The target is a restriction endonuclease from Flavobacterium, possibly a single domain of it: MKSNIQAHLPKQIIVETSSENLYIVDYKKINGGDVEVLEDEPDVNYVHLKNAEGVCVCFTGFKDNALEIEAGFYSQQCECVVFPESCIETDWVLFIECKYSKDLKTASDVKNGYPKKMIDQVVESVKYFRGREIIGSNKRVNGILAIPTLMEEFSAFMFSPDLFLEILLQHKVKIRATNSAIIKSEKRITI

The starting nanobody, numbered sequentially along its chain, is: QVQLQESGGGLVQAGGSLRLSCAASGSIDNIFYAGWYRQAPGKQREFVAISRSKRPYYAGSVKGRFTISRDNAKNTVYLQMNSLEPEDTAVYYCNVEIRGKKYWGQGTQVTVSA

A model of the two together, with the target as the first chain:
């Protein structure tokens, strides 16, 4: 996976870390910076990857227009991808989409299209990675839809459980709406 | 190896319609994208349309007149061309990307008379 990212997406920077806590921040939405993984708790809202076992993982954050298709057109993209440094086919892969909404009303407004857009950004990123053989074409992967500015109950107001099941069956993506995950090993992540 | 064969070109009057077909020698279920390019005499090959997943993309000059589609069961890519203009006269090529490799057809001539 790491070598395939370097081959197909040569502008991507891959960060390796084994810190027991990983804090993912989308600074593009805060100050125009990059999507980052931090080892110390920041003073801004974050996605929390709990890594008590100290699994060595790779992180790559997407800048704008990172997933080029052809002729200057770009795939929809999530914010980052996380995977074990071991890069084994049976290892988990995690795609993270993140929005910084001010309140639940704004985030759940159907006119803004947040629920559908967040799902599409994860699913299209996974399809891109499969279509260019960065990951196996039949590999099941994990996706997080995060809104770090909201309490965890946002999932119940914004997303249908039936939709998550449909995506798992049709696209082999296990999606959850959450601001955290638990890394148990190279083979197991709880979302 | 995937082989592509275009068909459906020909001579048509301005304002007319044509549907181009591109038959693939193998399954197109796992292609990264399918697309159409064209080359007019004395010009470079130019982008016309691509399709990836459920989202099509078009060159500005054909948007609203042309529609790209796929039939995965028939391993075929289509280009529906409506409201044809003399400026659409070119050899049309289909292409697909599979596993980072691009495959091209031989081309089909489209001629739009005034």
């Amino acid at each position: 996976m790491k070598s395939n990212i370097q081959a197909h997406l040569p502008k991507q920077i891959i960060v390796e870390t084994s810190s027991e806590n990983l804090y993912i921040v989308d600074y593009k939405k805060i100050n125009g910076g990059d999507v980052e993984v931090l080892e110390d708790e920041p003073d801004v809202n974050y996605v929390h990857l709990k890594n008590a076992e100290g699994v060595c993982v790779c992180f790559t954050g997407f800048k704008d227009n990172a997933l080029e298709i052809e002729a200057g057109f770009y795939s929809q993209q999530c914010e980052c991808v996380v995977f074990p440094e071991s890069c084994i086919e049976t290892d988990w892969v995690l795609f993270i989409e993140c929005k910084y909404s001010k309140d639940l009303k704004t985030a759940s407004d159907v006119k803004n299209g947040y629920p559908k857009k967040m799902i599409d950004q994860v699913v299209e990123s996974v399809k891109y990675f499969r279509g260019r053989e960065i990951i196996g074409s039949n590999k099941r992967v994990n996706g997080i839809l995060a809104i770090p500015t909201l309490m965890e109950e946002f999932s119940a107001f914004m997303f249908s459980p039936d939709l998550f099941l449909e995506i798992l069956l049709q696209h082999k993506v296990k999606i959850r709406a959450t601001n955290s995950a638990i890394i148990k090993s190279e083979k197991r992540i709880t979302i | 190896q995937v082989q592509l064969q275009e068909s459906g070109g020909g001579l048509v009057q301005a304002g007319g319609s044509l549907r181009l077909s591109c038959a693939a020698s193998g399954s197109i279920d796992n292609i990264f994208y399918a697309g159409w390019y064209r080359q007019a005499p004395g010009k470079q090959r130019e982008f016309v349309a691509i399709s990836r997943s459920k989202r099509p993309y078009y060159a500005g000059s054909v948007k609203g007149r042309f529609t790209i589609s796929r039939d995965n069961a028939k391993n075929t890519v289509y280009l529906q061309m409506n409201s044809l203009e003399p400026e659409d006269t070119a050899v049309y090529y289909c292409n697909v990307e599979i596993r980072g490799k691009k495959y091209w057809g031989q081309g089909t001539q489209v001629t739009v008379s005034a």

All structures and all effects on binding described here are computed, not measured.

The first mutant carries Y57D in CDR2, where Tyr57 rests against the target's Ile69 and Phe73. The result is a large predicted loss, and the starting design remains the running best. The mutant cannot be placed reliably on the target, but a short, charged aspartate is probably a poor partner for two hydrophobic side chains.

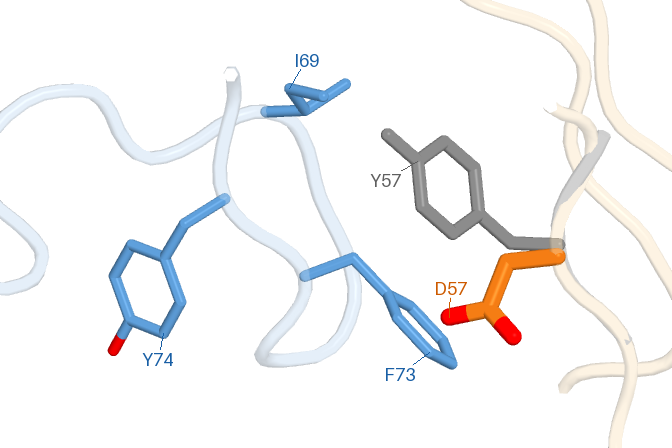
Y57D is laid onto the earlier pose near target Ile69, Phe73 and Tyr74, with the old side chain gray, the new one orange and target residues blue. Dashes in these pictures mark polar contacts in a single prediction; the text goes by what most predictions agree on, which may be fewer bonds.

F32D+E97Y alters two loops. In CDR1, Phe32 nestles among target Ile69, Tyr128, Gly131 and Arg132, while Glu97 in CDR3 forms a salt bridge with that same arginine. The mutant scores far below the running best. No trustworthy binding mode emerges, and the cause could be lost aromatic packing, the lost charge pair, or both.

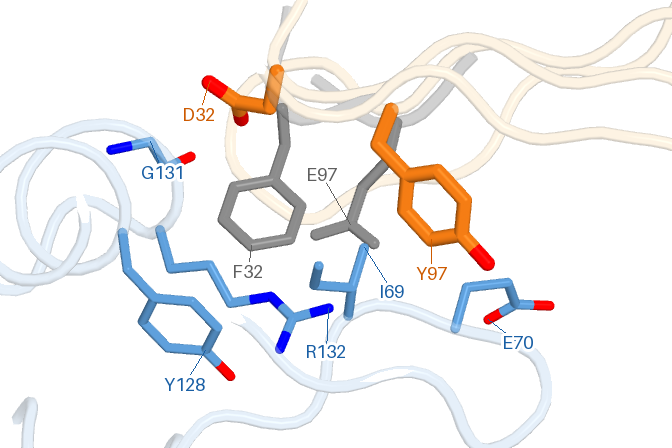
F32D+E97Y is laid onto the earlier pose beside target Ile69, Glu70, Tyr128, Gly131 and Arg132.

Y33F+Y57Q changes Tyr33 in CDR1, which lies against target Ile69 and Glu70, along with Tyr57 on its hydrophobic patch. The pair is predicted to be neutral and is not kept. Phe33 retains both neighbors, suggesting that the hydroxyl is dispensable. Gln57 gives up target Ile69 but still reaches Phe73, perhaps because it is longer than aspartate and uncharged.

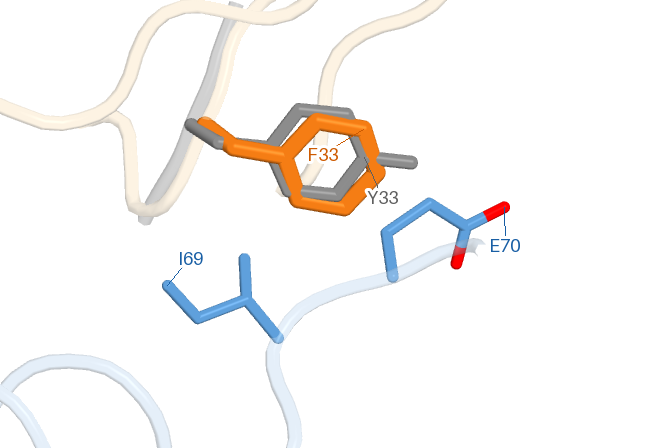
Y33F is shown with target Ile69 and Glu70.

K54E+Y58F involves two CDR2 residues: Lys54 has no lasting contact with the target, and Tyr58 only grazes target Phe73. Predicted affinity is higher, and this mutant becomes the running best. Neither new side chain adds a contact, and the binder's Arg52 loses its contacts with target Tyr128 and the Lys127 backbone, so the interface does not explain the gain.

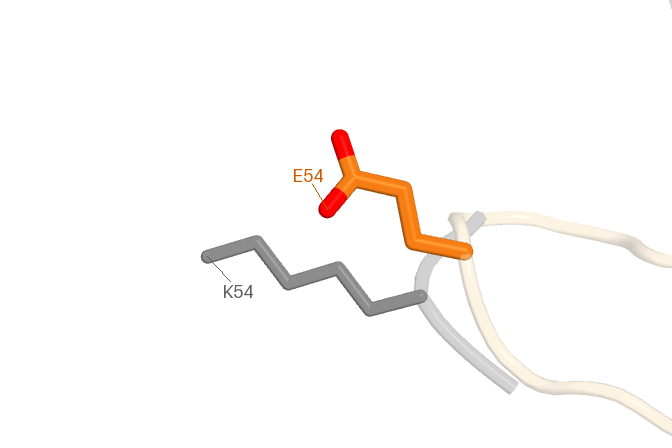
K54E is shown with the old binder laid onto the new pose and no target residue close enough to draw.

A34M+P56E replaces Ala34 in CDR1 and Pro56 in CDR2, neither of which steadily touches the target. The combination is predicted to strengthen binding and is carried forward. The new residues also stay out of contact, but the binder's Asn30 now meets target Gly131 and hydrogen-bonds to the Arg130 backbone, while binder Tyr33 leaves target Ile69. The loops may settle differently, though neither mutation can be credited alone.

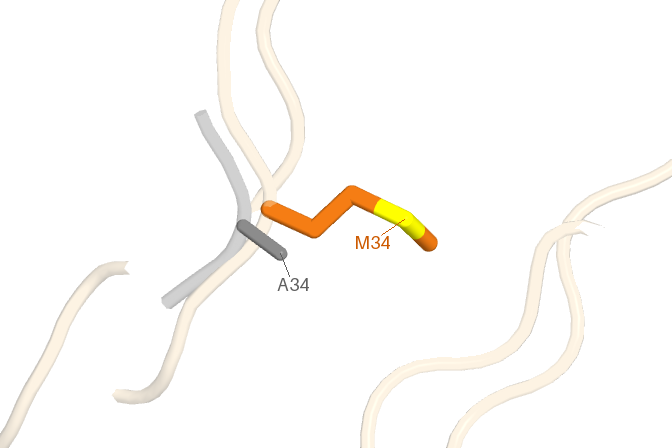
A34M is shown with no target residue within drawing range.

In CDR3, N95I+R99S replaces Asn95, which brushes target Glu70, and Arg99, which leans on target Glu133. Predicted binding is essentially unchanged, so the running best stands. Ile95 remains marginal, and Ser99 hydrogen-bonds to target Glu133, possibly compensating for the arginine's packing.

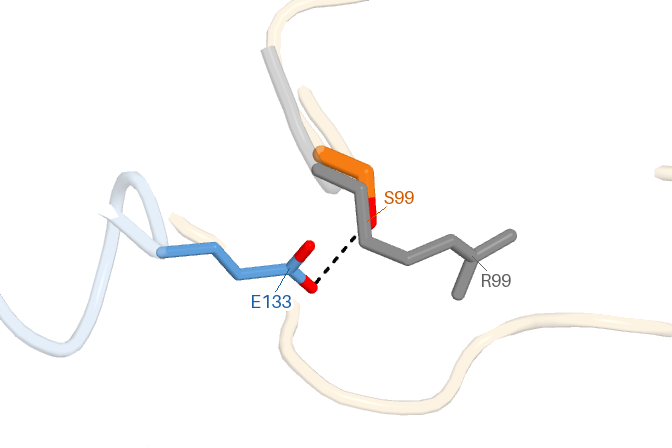
R99S is shown beside target Glu133.

F32W+Y57W enlarges two aromatics: Phe32, between target Ile69 and the helix bearing Tyr128, Gly131 and Arg132, and Tyr57, on target Ile69 and Phe73. This is predicted to be strongly deleterious. Both tryptophans keep those neighbors, and Trp32 adds a hydrogen bond to the target's Ile69 backbone. However, binder Asn30 loses its hold on the helix, and binder Glu97 comes close to the like-charged target Glu70. Extra bulk at either position may distort the surrounding fit.

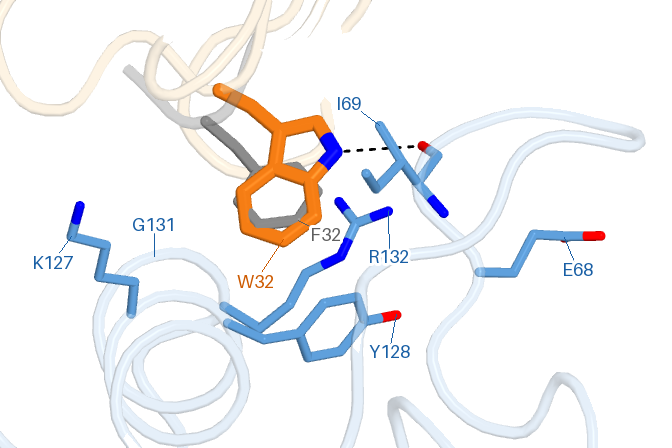
F32W is shown among target Glu68, Ile69, Lys127, Tyr128, Gly131 and Arg132.

S53K+R55N changes CDR2, where Ser53 lightly touches target Glu124 and Lys127, and Arg55 skims target Gln76. Predicted affinity is much lower. Lys53 lies against target Lys127, and the binder's Arg52 loses its salt bridge to target Glu124. Repulsion between the lysines is plausible, although Asn55, now out of contact, may contribute.

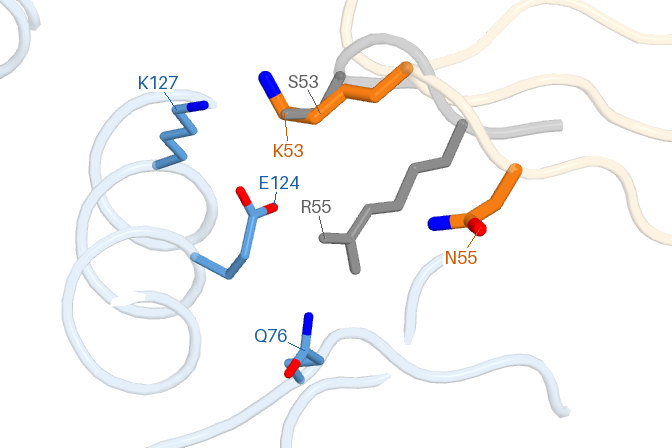
S53K+R55N is shown with target Gln76, Glu124 and Lys127.

F32L+R55Q revisits Phe32, between target Ile69 and the helix, and Arg55, at the edge of target Gln76. The mutant scores below the running best. Leu32 keeps target Tyr128 and Arg132 but not Ile69 or Gly131, Gln55 makes only glancing contacts, and binder Asn30 leaves the helix. Leucine is hydrophobic but probably fills this site less well than a flat ring.

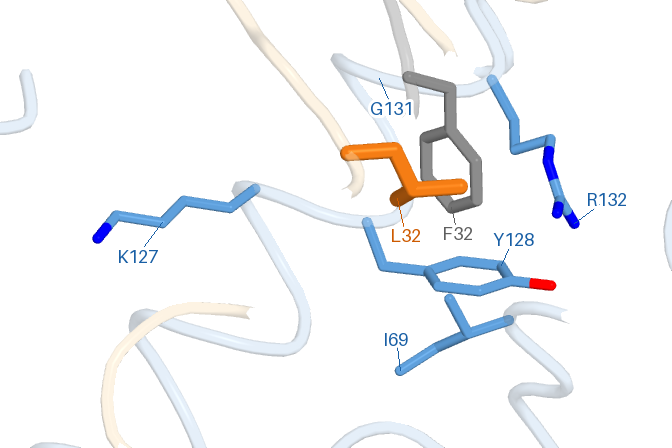
F32L is shown among target Ile69, Lys127, Tyr128, Gly131 and Arg132.

E97G removes the CDR3 side chain that pairs with target Arg132. This single mutation brings a large predicted loss. Gly97 makes no lasting contact and the other contacts are unchanged, which points to the salt bridge as important, though glycine may also loosen the loop.

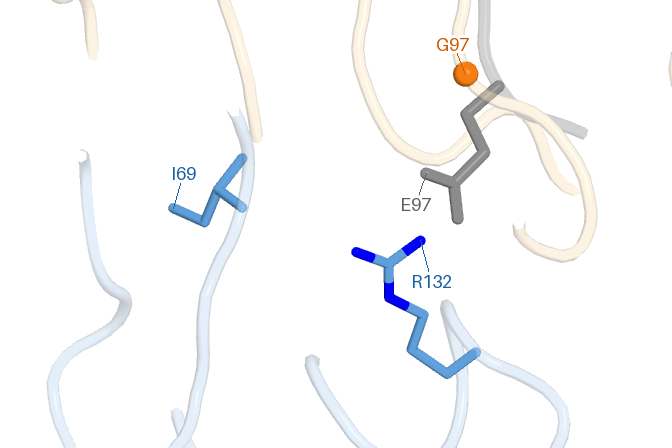
E97G is shown with target Ile69 and Arg132.

F32Y adds a hydroxyl to the ring that touches target Ile69, Tyr128, Gly131 and Arg132. It is predicted to weaken binding greatly. Tyr32 stays on the helix but loses target Ile69, and binder Asn30 no longer rests on target Gly131. The site appears to have little room for an added polar group.

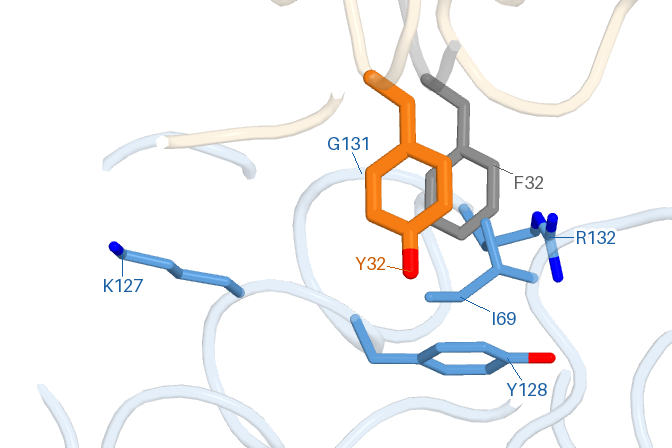
F32Y is shown among target Ile69, Lys127, Tyr128, Gly131 and Arg132.

I50Y+R55S replaces two CDR2 residues with faint contacts, Ile50 to target Ile69 and Glu70, and Arg55 to target Gln76. The pair scores far below the running best. Tyr50 presses against both its neighbors and hydrogen-bonds to the target's Glu70 backbone, while Ser55 has no stable partner. These contacts do not account for the loss, and they show that a busier interface need not be a better one.

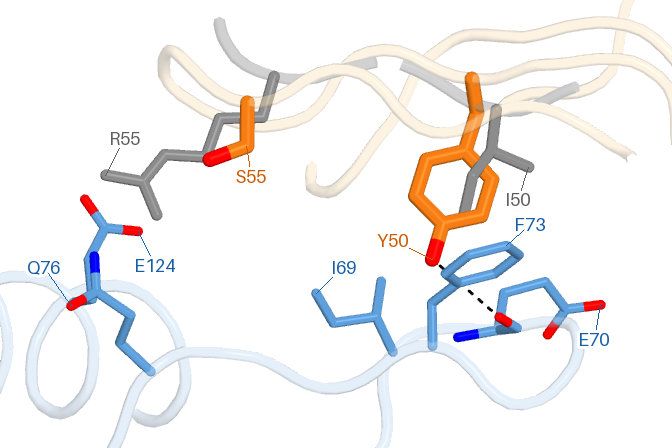
I50Y+R55S is shown with target Ile69, Glu70, Phe73, Gln76 and Glu124.

R52Y exchanges a CDR2 arginine that touches target Ile69 and forms a salt bridge with target Glu124. The mutation is predicted to be beneficial and joins the running best. Tyr52 gives up the salt bridge and lies against target Ile69 and Ser75, and binder Tyr33 regains its contact with Ile69. Aromatic packing may be worth more here than a charge pair, whose partners must shed water to meet.

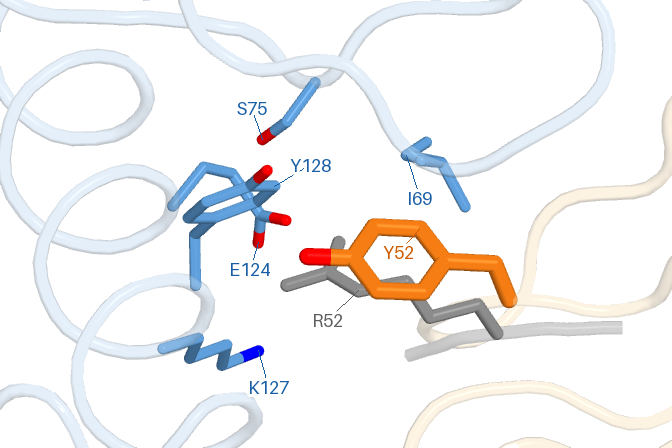
R52Y is shown with target Ile69, Ser75, Glu124, Lys127 and Tyr128.

Y57F takes the hydroxyl off the ring covering target Ile69 and Phe73. It scores about level with the running best and is not adopted. Phe57 keeps both contacts, so the hydroxyl probably contributes little.

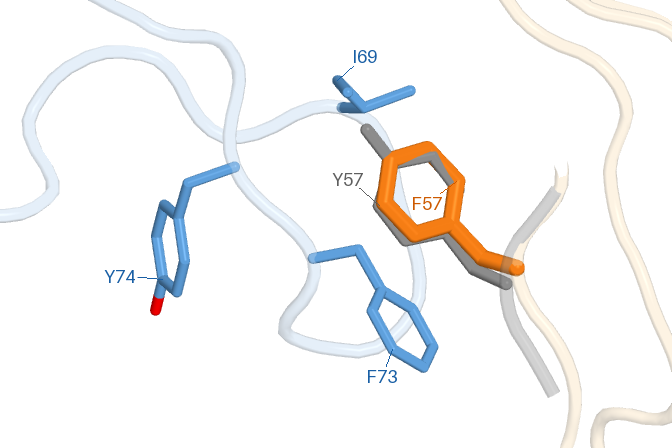
Y57F is shown beside target Ile69, Phe73 and Tyr74.

F32E+Y52F replaces Phe32, which spans target Ile69 and the helix, and Tyr52, which touches target Ile69 and Ser75. Predicted affinity is far lower. Glu32 reaches only target Lys127 and Gly131, Phe52 trades target Ser75 for Lys127 and Tyr128, and binder Asn30 loses its hydrogen bonds to the helix. A charge in the phenylalanine's site is the likelier cause, given the other substitutions there, but Y52F is not tested alone.

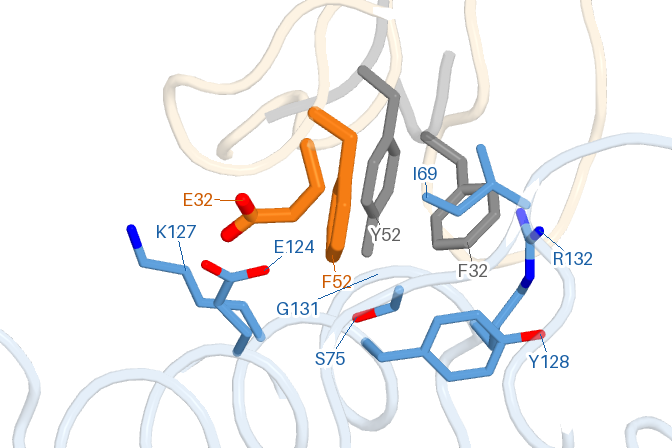
F32E+Y52F is shown with target Ile69, Ser75, Lys127, Tyr128, Gly131 and Arg132.

The best design overall carries A34M+R52Y+K54E+P56E+Y58F, has a confidently modelled interface and scores far above the start: QVQLQESGGGLVQAGGSLRLSCAASGSIDNIFYMGWYRQAPGKQREFVAISYSEREYFAGSVKGRFTISRDNAKNTVYLQMNSLEPEDTAVYYCNVEIRGKKYWGQGTQVTVSA

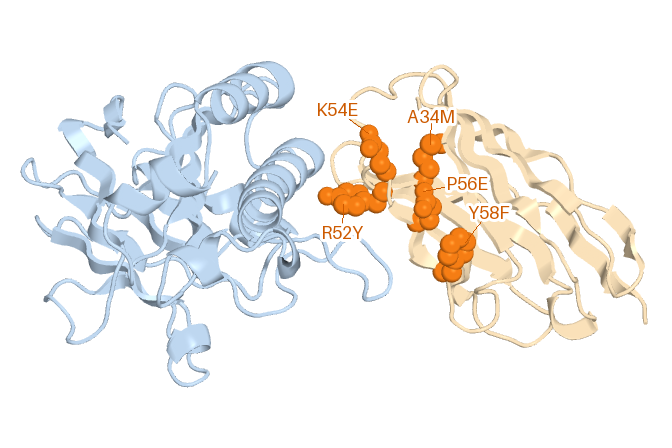
The whole final complex is shown with the target pale blue, the binder pale orange and side chains that differ from the start as orange spheres.

Against this target, the predictions favor aromatic packing around its Ile69 and Phe73, supported by specific charge pairs. Binder position 32 does best as phenylalanine, since every mutant with a larger, aliphatic or acidic residue there scores lower. Position 97 favors glutamate, opposite target Arg132, whereas position 52 prefers tyrosine to a salt-bridging arginine. Position 57 accepts tyrosine or phenylalanine, and glutamine alongside Y33F, but not aspartate.

The rest of the modelled interface sets binder Tyr33 on target Ile69 and Glu70, binder Phe47 on target Ala71 and Phe73, and binder Arg99 on target Glu133. Polar links run from binder Tyr37 and Lys102 to target Glu70, from binder Ser53 to target Glu124, and from binder Asn30 to the helix backbone. The pairs K54E+Y58F and A34M+P56E are also favored, despite making almost no direct contact. The predictions argue against replacing the binder's Phe32 or Glu97 and, less certainly because these mutations come in pairs, against lysine at position 53 or tyrosine at position 50.